# Minibinder mutations at the interface with a bacterial DUF779 protein

The target was a bacterial DUF779 domain-containing protein. Its binding site combined several strands, a helix and neighbouring loops.

Target sequence: MPANAGFVIEVDAAATAWLDTHKSQGPHVIRYDVHRCCGGGKICDVHVLEGARREEISNYVPAVLPDGTKIAIDPRAAARLPSRFRLTVRGLGRFKHLDLDLTGEQWGALLYD

Starting minibinder, 79 residues: DLLIKLFKKMKRILRRLRRRSRRLFRRVKYRFLSFVQRYLRRMRRRVRRSGGKDKKLKKKLLLYQEEYIDFYHFAKSIQ

Predicted starting complex, target first:
Amino acid sequence: MPANAGFVIEVDAAATAWLDTHKSQGPHVIRYDVHRCCGGGKICDVHVLEGARREEISNYVPAVLPDGTKIAIDPRAAARLPSRFRLTVRGLGRFKHLDLDLTGEQWGALLYD
Amino acid sequence: DLLIKLFKKMKRILRRLRRRSRRLFRRVKYRFLSFVQRYLRRMRRRVRRSGGKDKKLKKKLLLYQEEYIDFYHFAKSIQ
């Protein structure tokens, strides 16, 4: 069954284990940030985070993970993400976090198209 | 390959900068990412204009994209 707004979000084994053992610290979000550099460059950055304030995510796109966990997606990211994508875990030890598991082409579309 | 060598060199530079100055680390990181993104954007256009027929160029693009994504995650892990 597709997620709300038409996303099919998958999780790999690492993400499943992380979700099973992790204490929720607020709503899960996929946040999109844009940084402007001297020299005129634009840098897009994407984070999977917890604990966003409700007013900050009021216009985010709702979706669900396979276990029913809700996630809210920044509209700018939602416009660039594939309709089907996977989450994994990156980082070490207590700094482990969910992150997008995209192909190079998909990352390109998200970060520098 | 000069770009591959540059990615490796930048990883070393960013590790040193992170220890010395968070501000300088961020500035150098963003300037480098911006440079590589512009380069990749131009390369993607060249591949698109060839209609995918230039297999050598497309293979090079895929390699550089993977190196950039690896670098992107590296930089996030130490910021």

Binder helices 2 and 3 faced target strand residues including I43 and D45, helical W107 and L111, and loop residues Y112 and D113. All structures and binding effects were computed, not measured. Each round mutated the parent sequence, meaning the best design so far.

## Contacts along helices 2 and 3

Round 1 tested R38Q/H73W. Binder R38 grazed target G39, while H73 lay against target R90 and W107. Predicted binding was weaker. The variant could not be placed reliably, and this round alone could not separate the mutations.

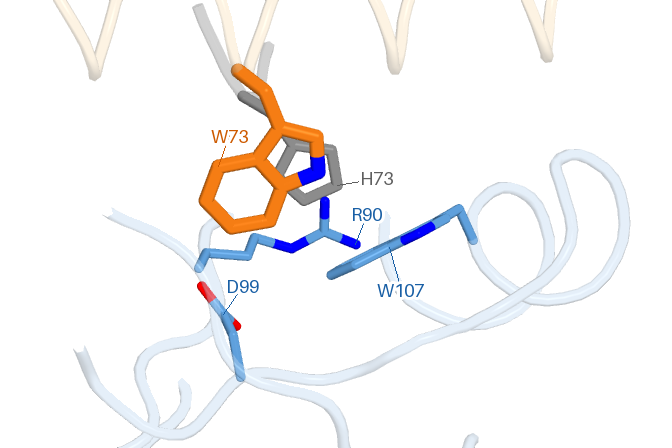
H73W beside target R90, D99 and W107, with the old side chain gray, the new one orange and target residues blue. Each close-up shows one of several predicted models, with close polar atoms joined by dashes; the text counts only contacts that most of the models share.

In round 2, R41P/I69F replaced an arginine hydrogen-bonded to the backbone of target Y112 and an isoleucine touching target W107. The pair greatly weakened predicted binding and left the complex uncertain. Proline may have disrupted helix 2, or phenylalanine may have fitted poorly against the target helix.

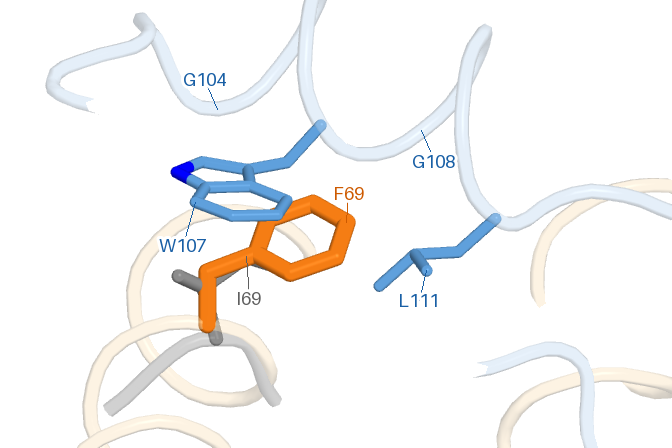
I69F with target G104, W107, G108 and L111.

Round 3 applied H73W alone, changing the histidine that rested on target R90 and W107. Binding was predicted to be weaker, so this mutation was unfavorable even without R38Q. No dependable geometry emerged, but the larger indole ring may have been hard to accommodate.

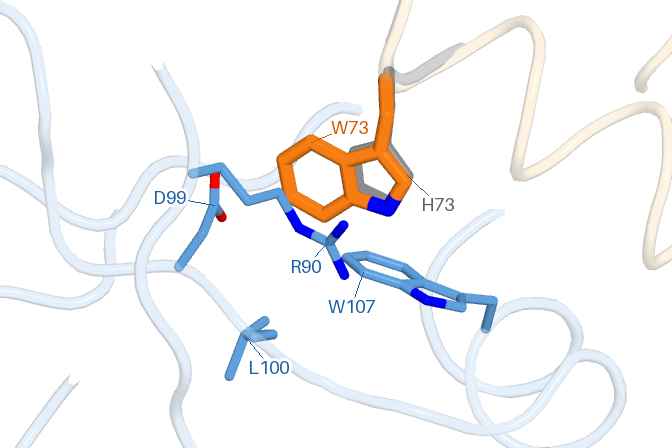
H73W with target R90, D99, L100 and W107.

R41V, in round 4, removed the side chain that bonded to the backbone of target Y112. Predicted binding was essentially unchanged. Valine made no lasting contact, while binder K76 gained one with target H47. The hydrogen bond thus appeared dispensable, and its loss alone was unlikely to explain round 2.

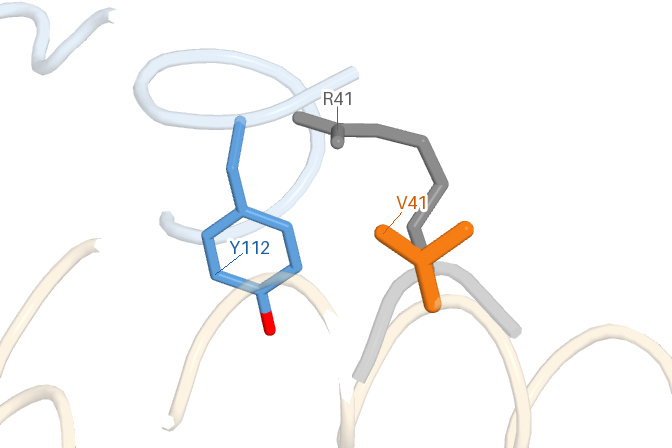
R41V near target Y112.

Round 5 introduced L33R/L40W at leucines that contacted target I43 and Y112, respectively. The result was weaker predicted binding, with no trustworthy model of the complex. Either a charge beside nonpolar I43 or extra bulk beside Y112 could have been responsible.

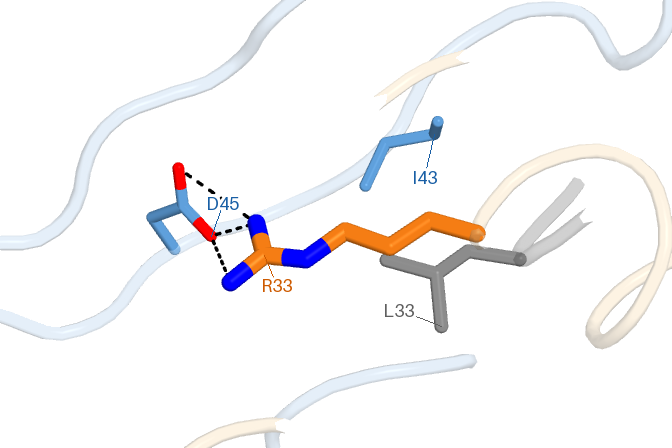
L33R near target I43 and D45.

In round 6, R44H replaced an arginine that formed salt bridges with target E105 and D113 and leaned on Y112. Predicted binding held steady. Histidine only brushed D113, suggesting that these salt bridges contributed little net benefit, as is common for charges exposed to water.

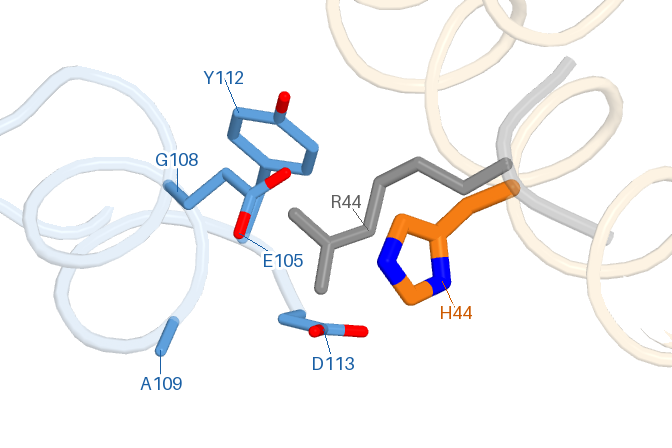
R44H with target E105, G108, A109, Y112 and D113.

Round 7 tested Y30M/Q37I. Binder Y30 sat against target H35, C37 and I43, and Q37 against target Y112. There was no clear change in predicted binding. Methionine kept the tyrosine's partners, isoleucine reached both I43 and Y112, and binder K76 added contact with target H47. Nonpolar replacements apparently covered this surface about equally well.

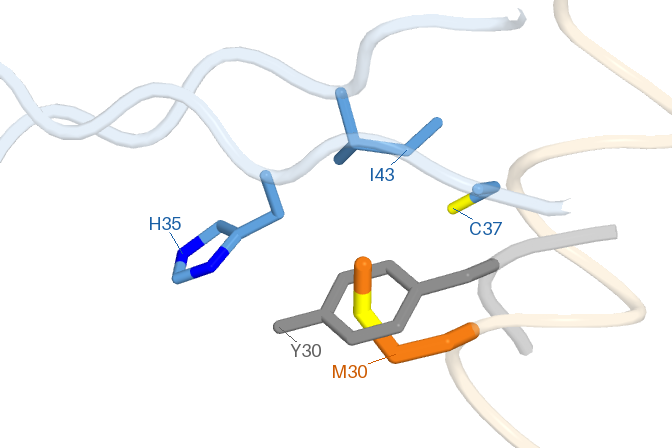
Y30M against target H35, C37 and I43.

## Helix 3 and the surface facing it

K59R, in round 8, altered a position with no persistent target contact. Predicted binding stayed about the same. Arginine also made no regular contact and kept the positive charge, which probably explained the neutral result.

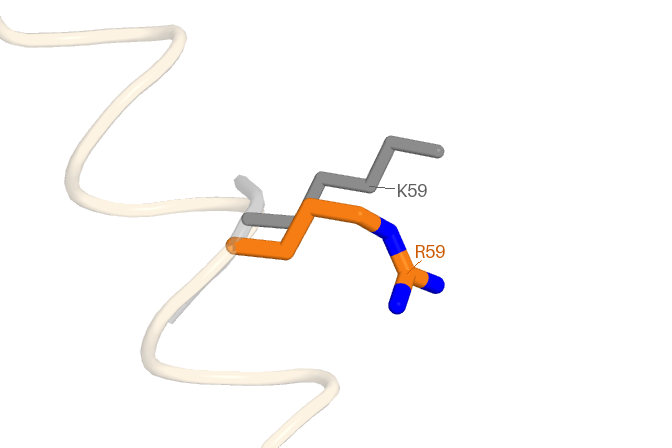
K59R, with no target residue near enough to be drawn.

Round 9 introduced Q65F/Y68L. Binder Q65 had hydrogen-bonded to target E105 and Y112, and Y68 had rested against that same tyrosine. Modelled binding weakened, and the new contacts could not be assigned. Phenylalanine cannot form glutamine's side-chain hydrogen bonds and leucine lacks an aromatic face, so either mutation might have contributed.

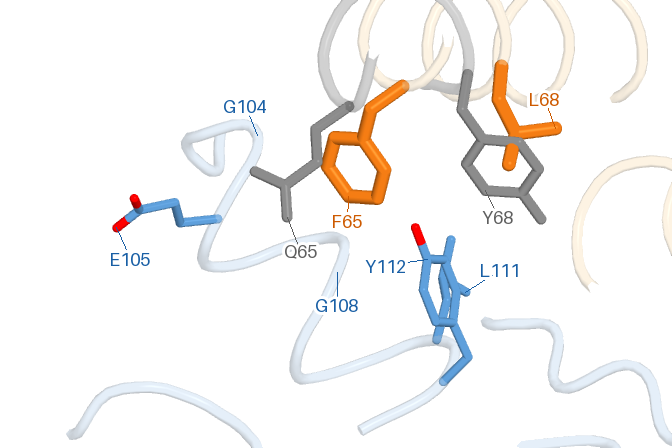
Q65F/Y68L with target G104, E105, G108, L111 and Y112.

In round 10, K76E reversed the charge of a lysine that bonded to the backbone of target V46 and paired with target D99. Predicted binding was comparable to that of the parent sequence, still the starting design. Glutamate hydrogen-bonded to target H47 but lay near negatively charged D45, and binder Y72 lost contact with target W107. The new bond may have offset some of these costs.

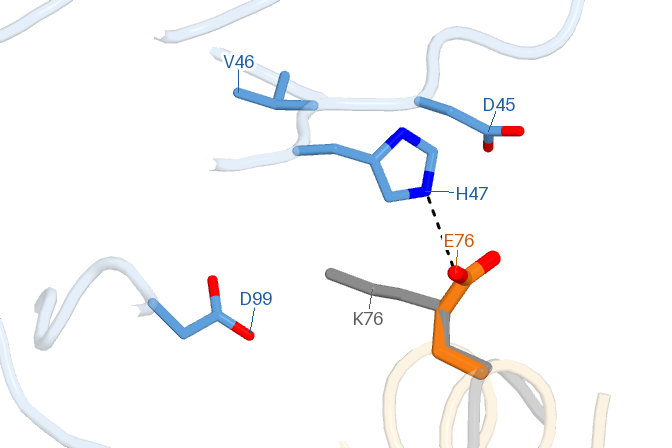
K76E among target D45, V46, H47 and D99.

Round 11 tested L62N/E66F, at residues that only skimmed target E105 and G104, respectively. Predicted binding became much stronger, and this variant became the parent sequence. Neither new residue contacted the target consistently. Elsewhere, binder R41 gained a salt bridge with target D113, and binder I69 gained contact with target Y112 as L40 lost it.

These contacts did not readily explain so large a gain. Removing a negative charge near target E105, or a shift in how helix 3 sat, may have helped, but neither mutation was tested alone.

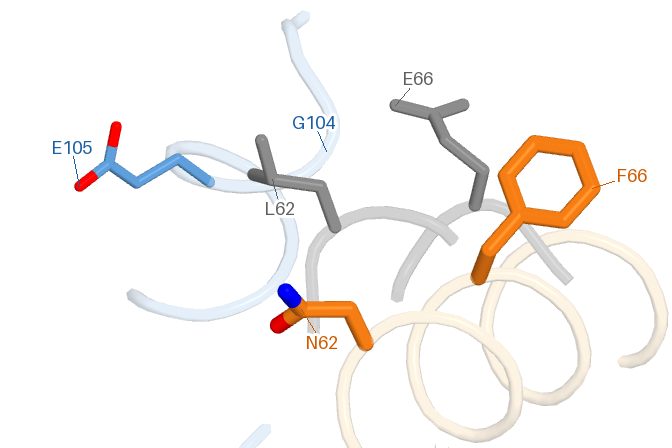
L62N/E66F near target G104 and E105.

## Around target I43, W107 and Y112

L33Q, in round 12, placed a polar side chain where leucine had touched target I43. It strengthened predicted binding and was carried forward with L62N/E66F. Glutamine kept the I43 contact, while binder Y72 lost its hydrogen bond to target D45. The contacts offered no clear explanation, although glutamine might suit a partly exposed position by laying its methylene groups on I43 and leaving its amide in water.

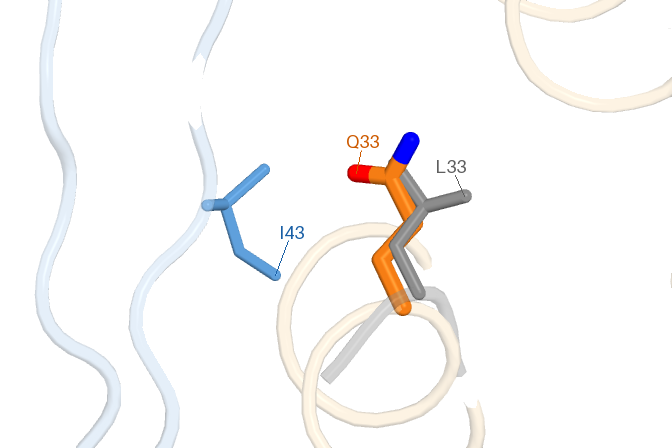
L33Q beside target I43.

Round 13 applied Q37M to a glutamine that now bonded to the backbone of target L111 as well as touching Y112. Predicted binding hardly moved, and the mutation was not kept. Methionine retained only the Y112 contact, and binder R44 lost its own contact with that ring. As in round 7, position 37 seemed not to require an amide.

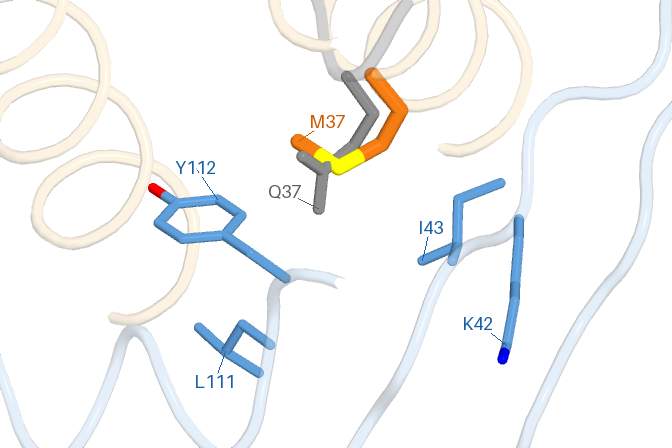
Q37M with target K42, I43, L111 and Y112.

In round 14, I69A shortened a side chain nestled against target G104, W107 and Y112. Predicted binding was far weaker, and the binder could not be positioned with confidence. Alanine probably left a gap in the nonpolar packing. Together with round 2, this was consistent with a need for isoleucine's size and shape.

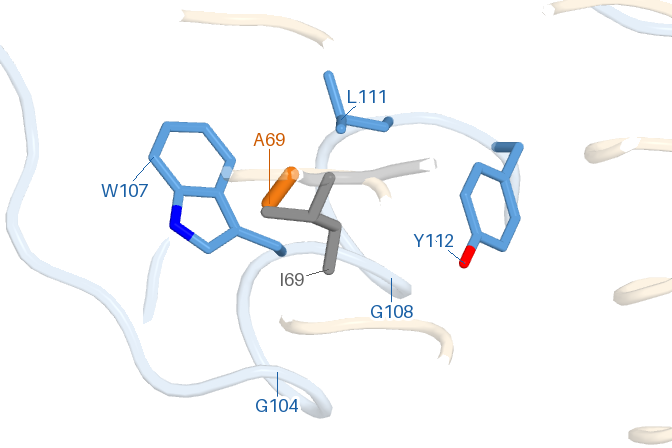
I69A facing target G104, W107, G108, L111 and Y112.

R44K, in round 15, exchanged an arginine that by then lay against target Y112 without its earlier salt bridges. Predicted binding weakened sharply. Lysine made only glancing contact with Y112 and D113. Histidine had been tolerated in round 6, so a flat group beside the tyrosine may have mattered more than charge, although the parent sequences differed.

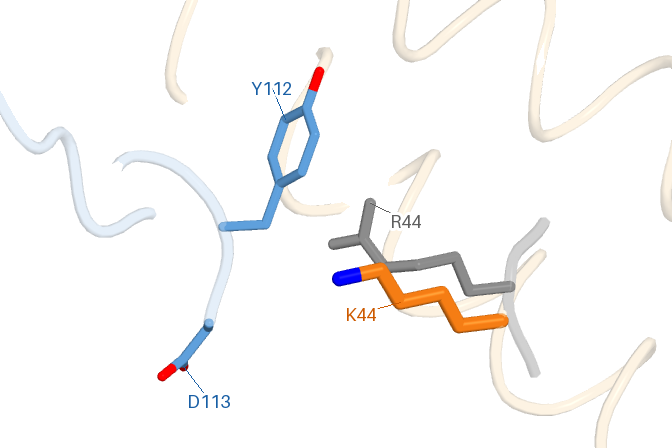
R44K near target Y112 and D113.

Round 16 tested Y30F/Y68E. Binder Y30 hydrogen-bonded to target H35 and D45 and lay against H35 and I43, while Y68 touched target Y112. The variant showed much weaker predicted binding and no reliable bound arrangement. Losing the hydroxyl may have mattered, although Y30M had been tolerated in an earlier background. Alternatively, a carboxylate may have been a poor substitute for the ring beside Y112, which would fit round 9.

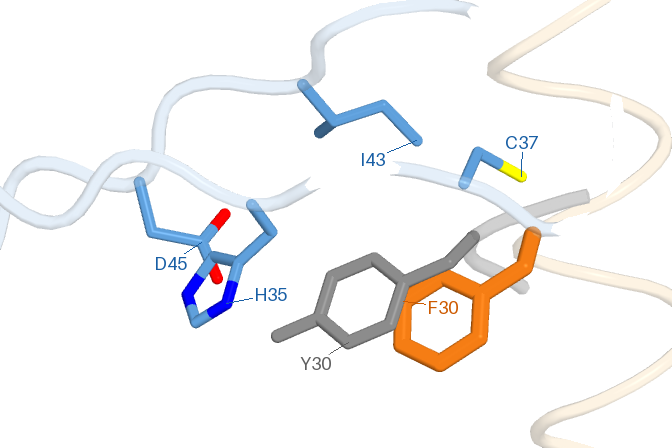
Y30F with target H35, C37, I43 and D45.

In round 17, L61F enlarged a residue that had no sustained target contact. Binding was computed to be weaker. Phenylalanine just reached target Y112, and binder R41 traded its salt bridge with target D113 for packing and a backbone hydrogen bond at Y112, while binder R44 paired with D113. Binder Q65 lost its backbone hydrogen bond to Y112, and I69 lost contact with target G104. The added ring may have unsettled the surrounding fit.

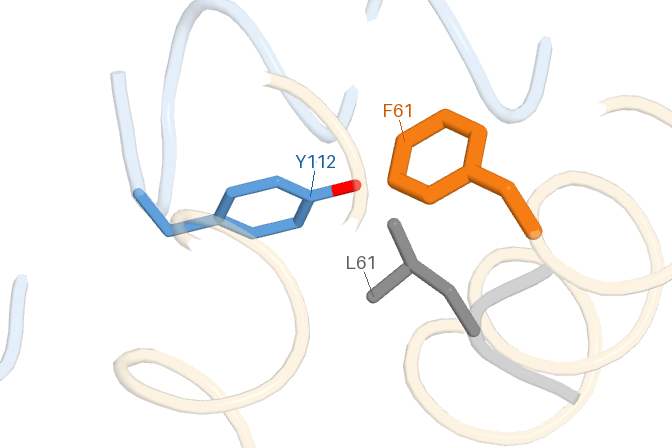
L61F near target Y112.

Round 18 introduced I69E/S77L. Binder I69 contacted target G104, W107 and Y112, whereas S77 lightly touched target G91, F95 and H97. Much weaker predicted binding followed, without a credible model of the interface. Burying a charge at position 69 was a plausible cause, given the result of I69A, but a contribution from S77L could not be excluded.

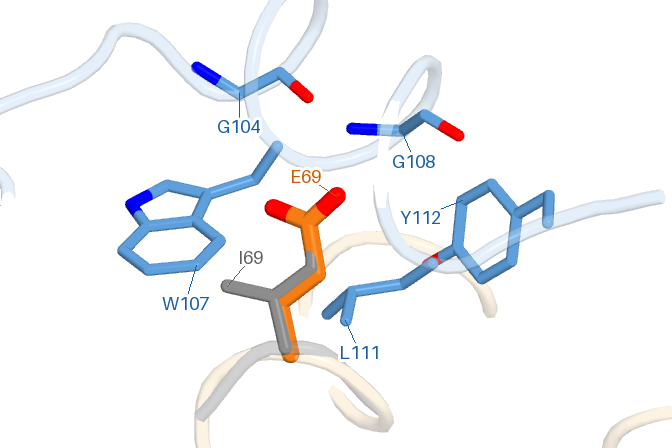
I69E, laid onto the parent's pose, with target G104, W107, G108, L111 and Y112.

## The interface as a whole

The best design overall came from round 12 and carried L33Q/L62N/E66F. Its predicted binding was much stronger than that of the starting design, and its interface was modelled with confidence.

Final sequence: DLLIKLFKKMKRILRRLRRRSRRLFRRVKYRFQSFVQRYLRRMRRRVRRSGGKDKKLKKKLNLYQFEYIDFYHFAKSIQ

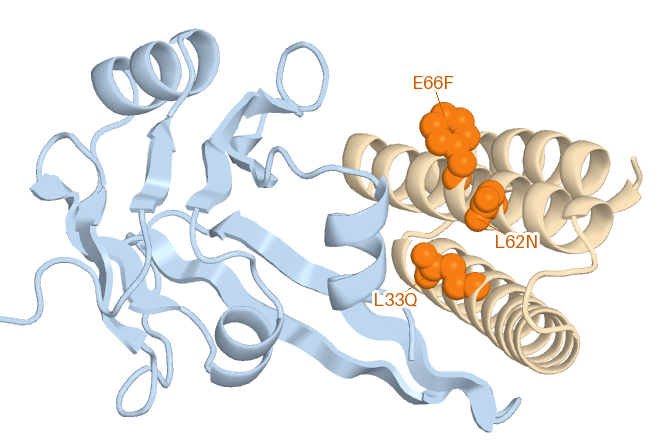
The whole final complex, with the target pale blue, the binder pale orange and side chains that differ from the start as orange spheres.

The predictions favored close packing around target W107, L111 and Y112. The clearest preferences in the binder were for a medium-sized nonpolar isoleucine at 69, histidine over tryptophan at 73, and arginine over lysine at 44. Binder L40, Q65 and Y68 also surrounded Y112 in the final model, and their replacement, tested only in paired mutations, was disfavored. Binder Y72 spanned the target's strand and helix but was never varied.

Toward the edges, the predictions favored glutamine at 33 beside target I43 and the N62/F66 pair on helix 3. Binder positions 30, 37, 41 and 76 each tolerated at least one change of chemistry. The changes to avoid were a small or charged residue at 69, added aromatic bulk at 61 or 73 and, less certainly, loss of the ring at 68 or a proline within helix 2.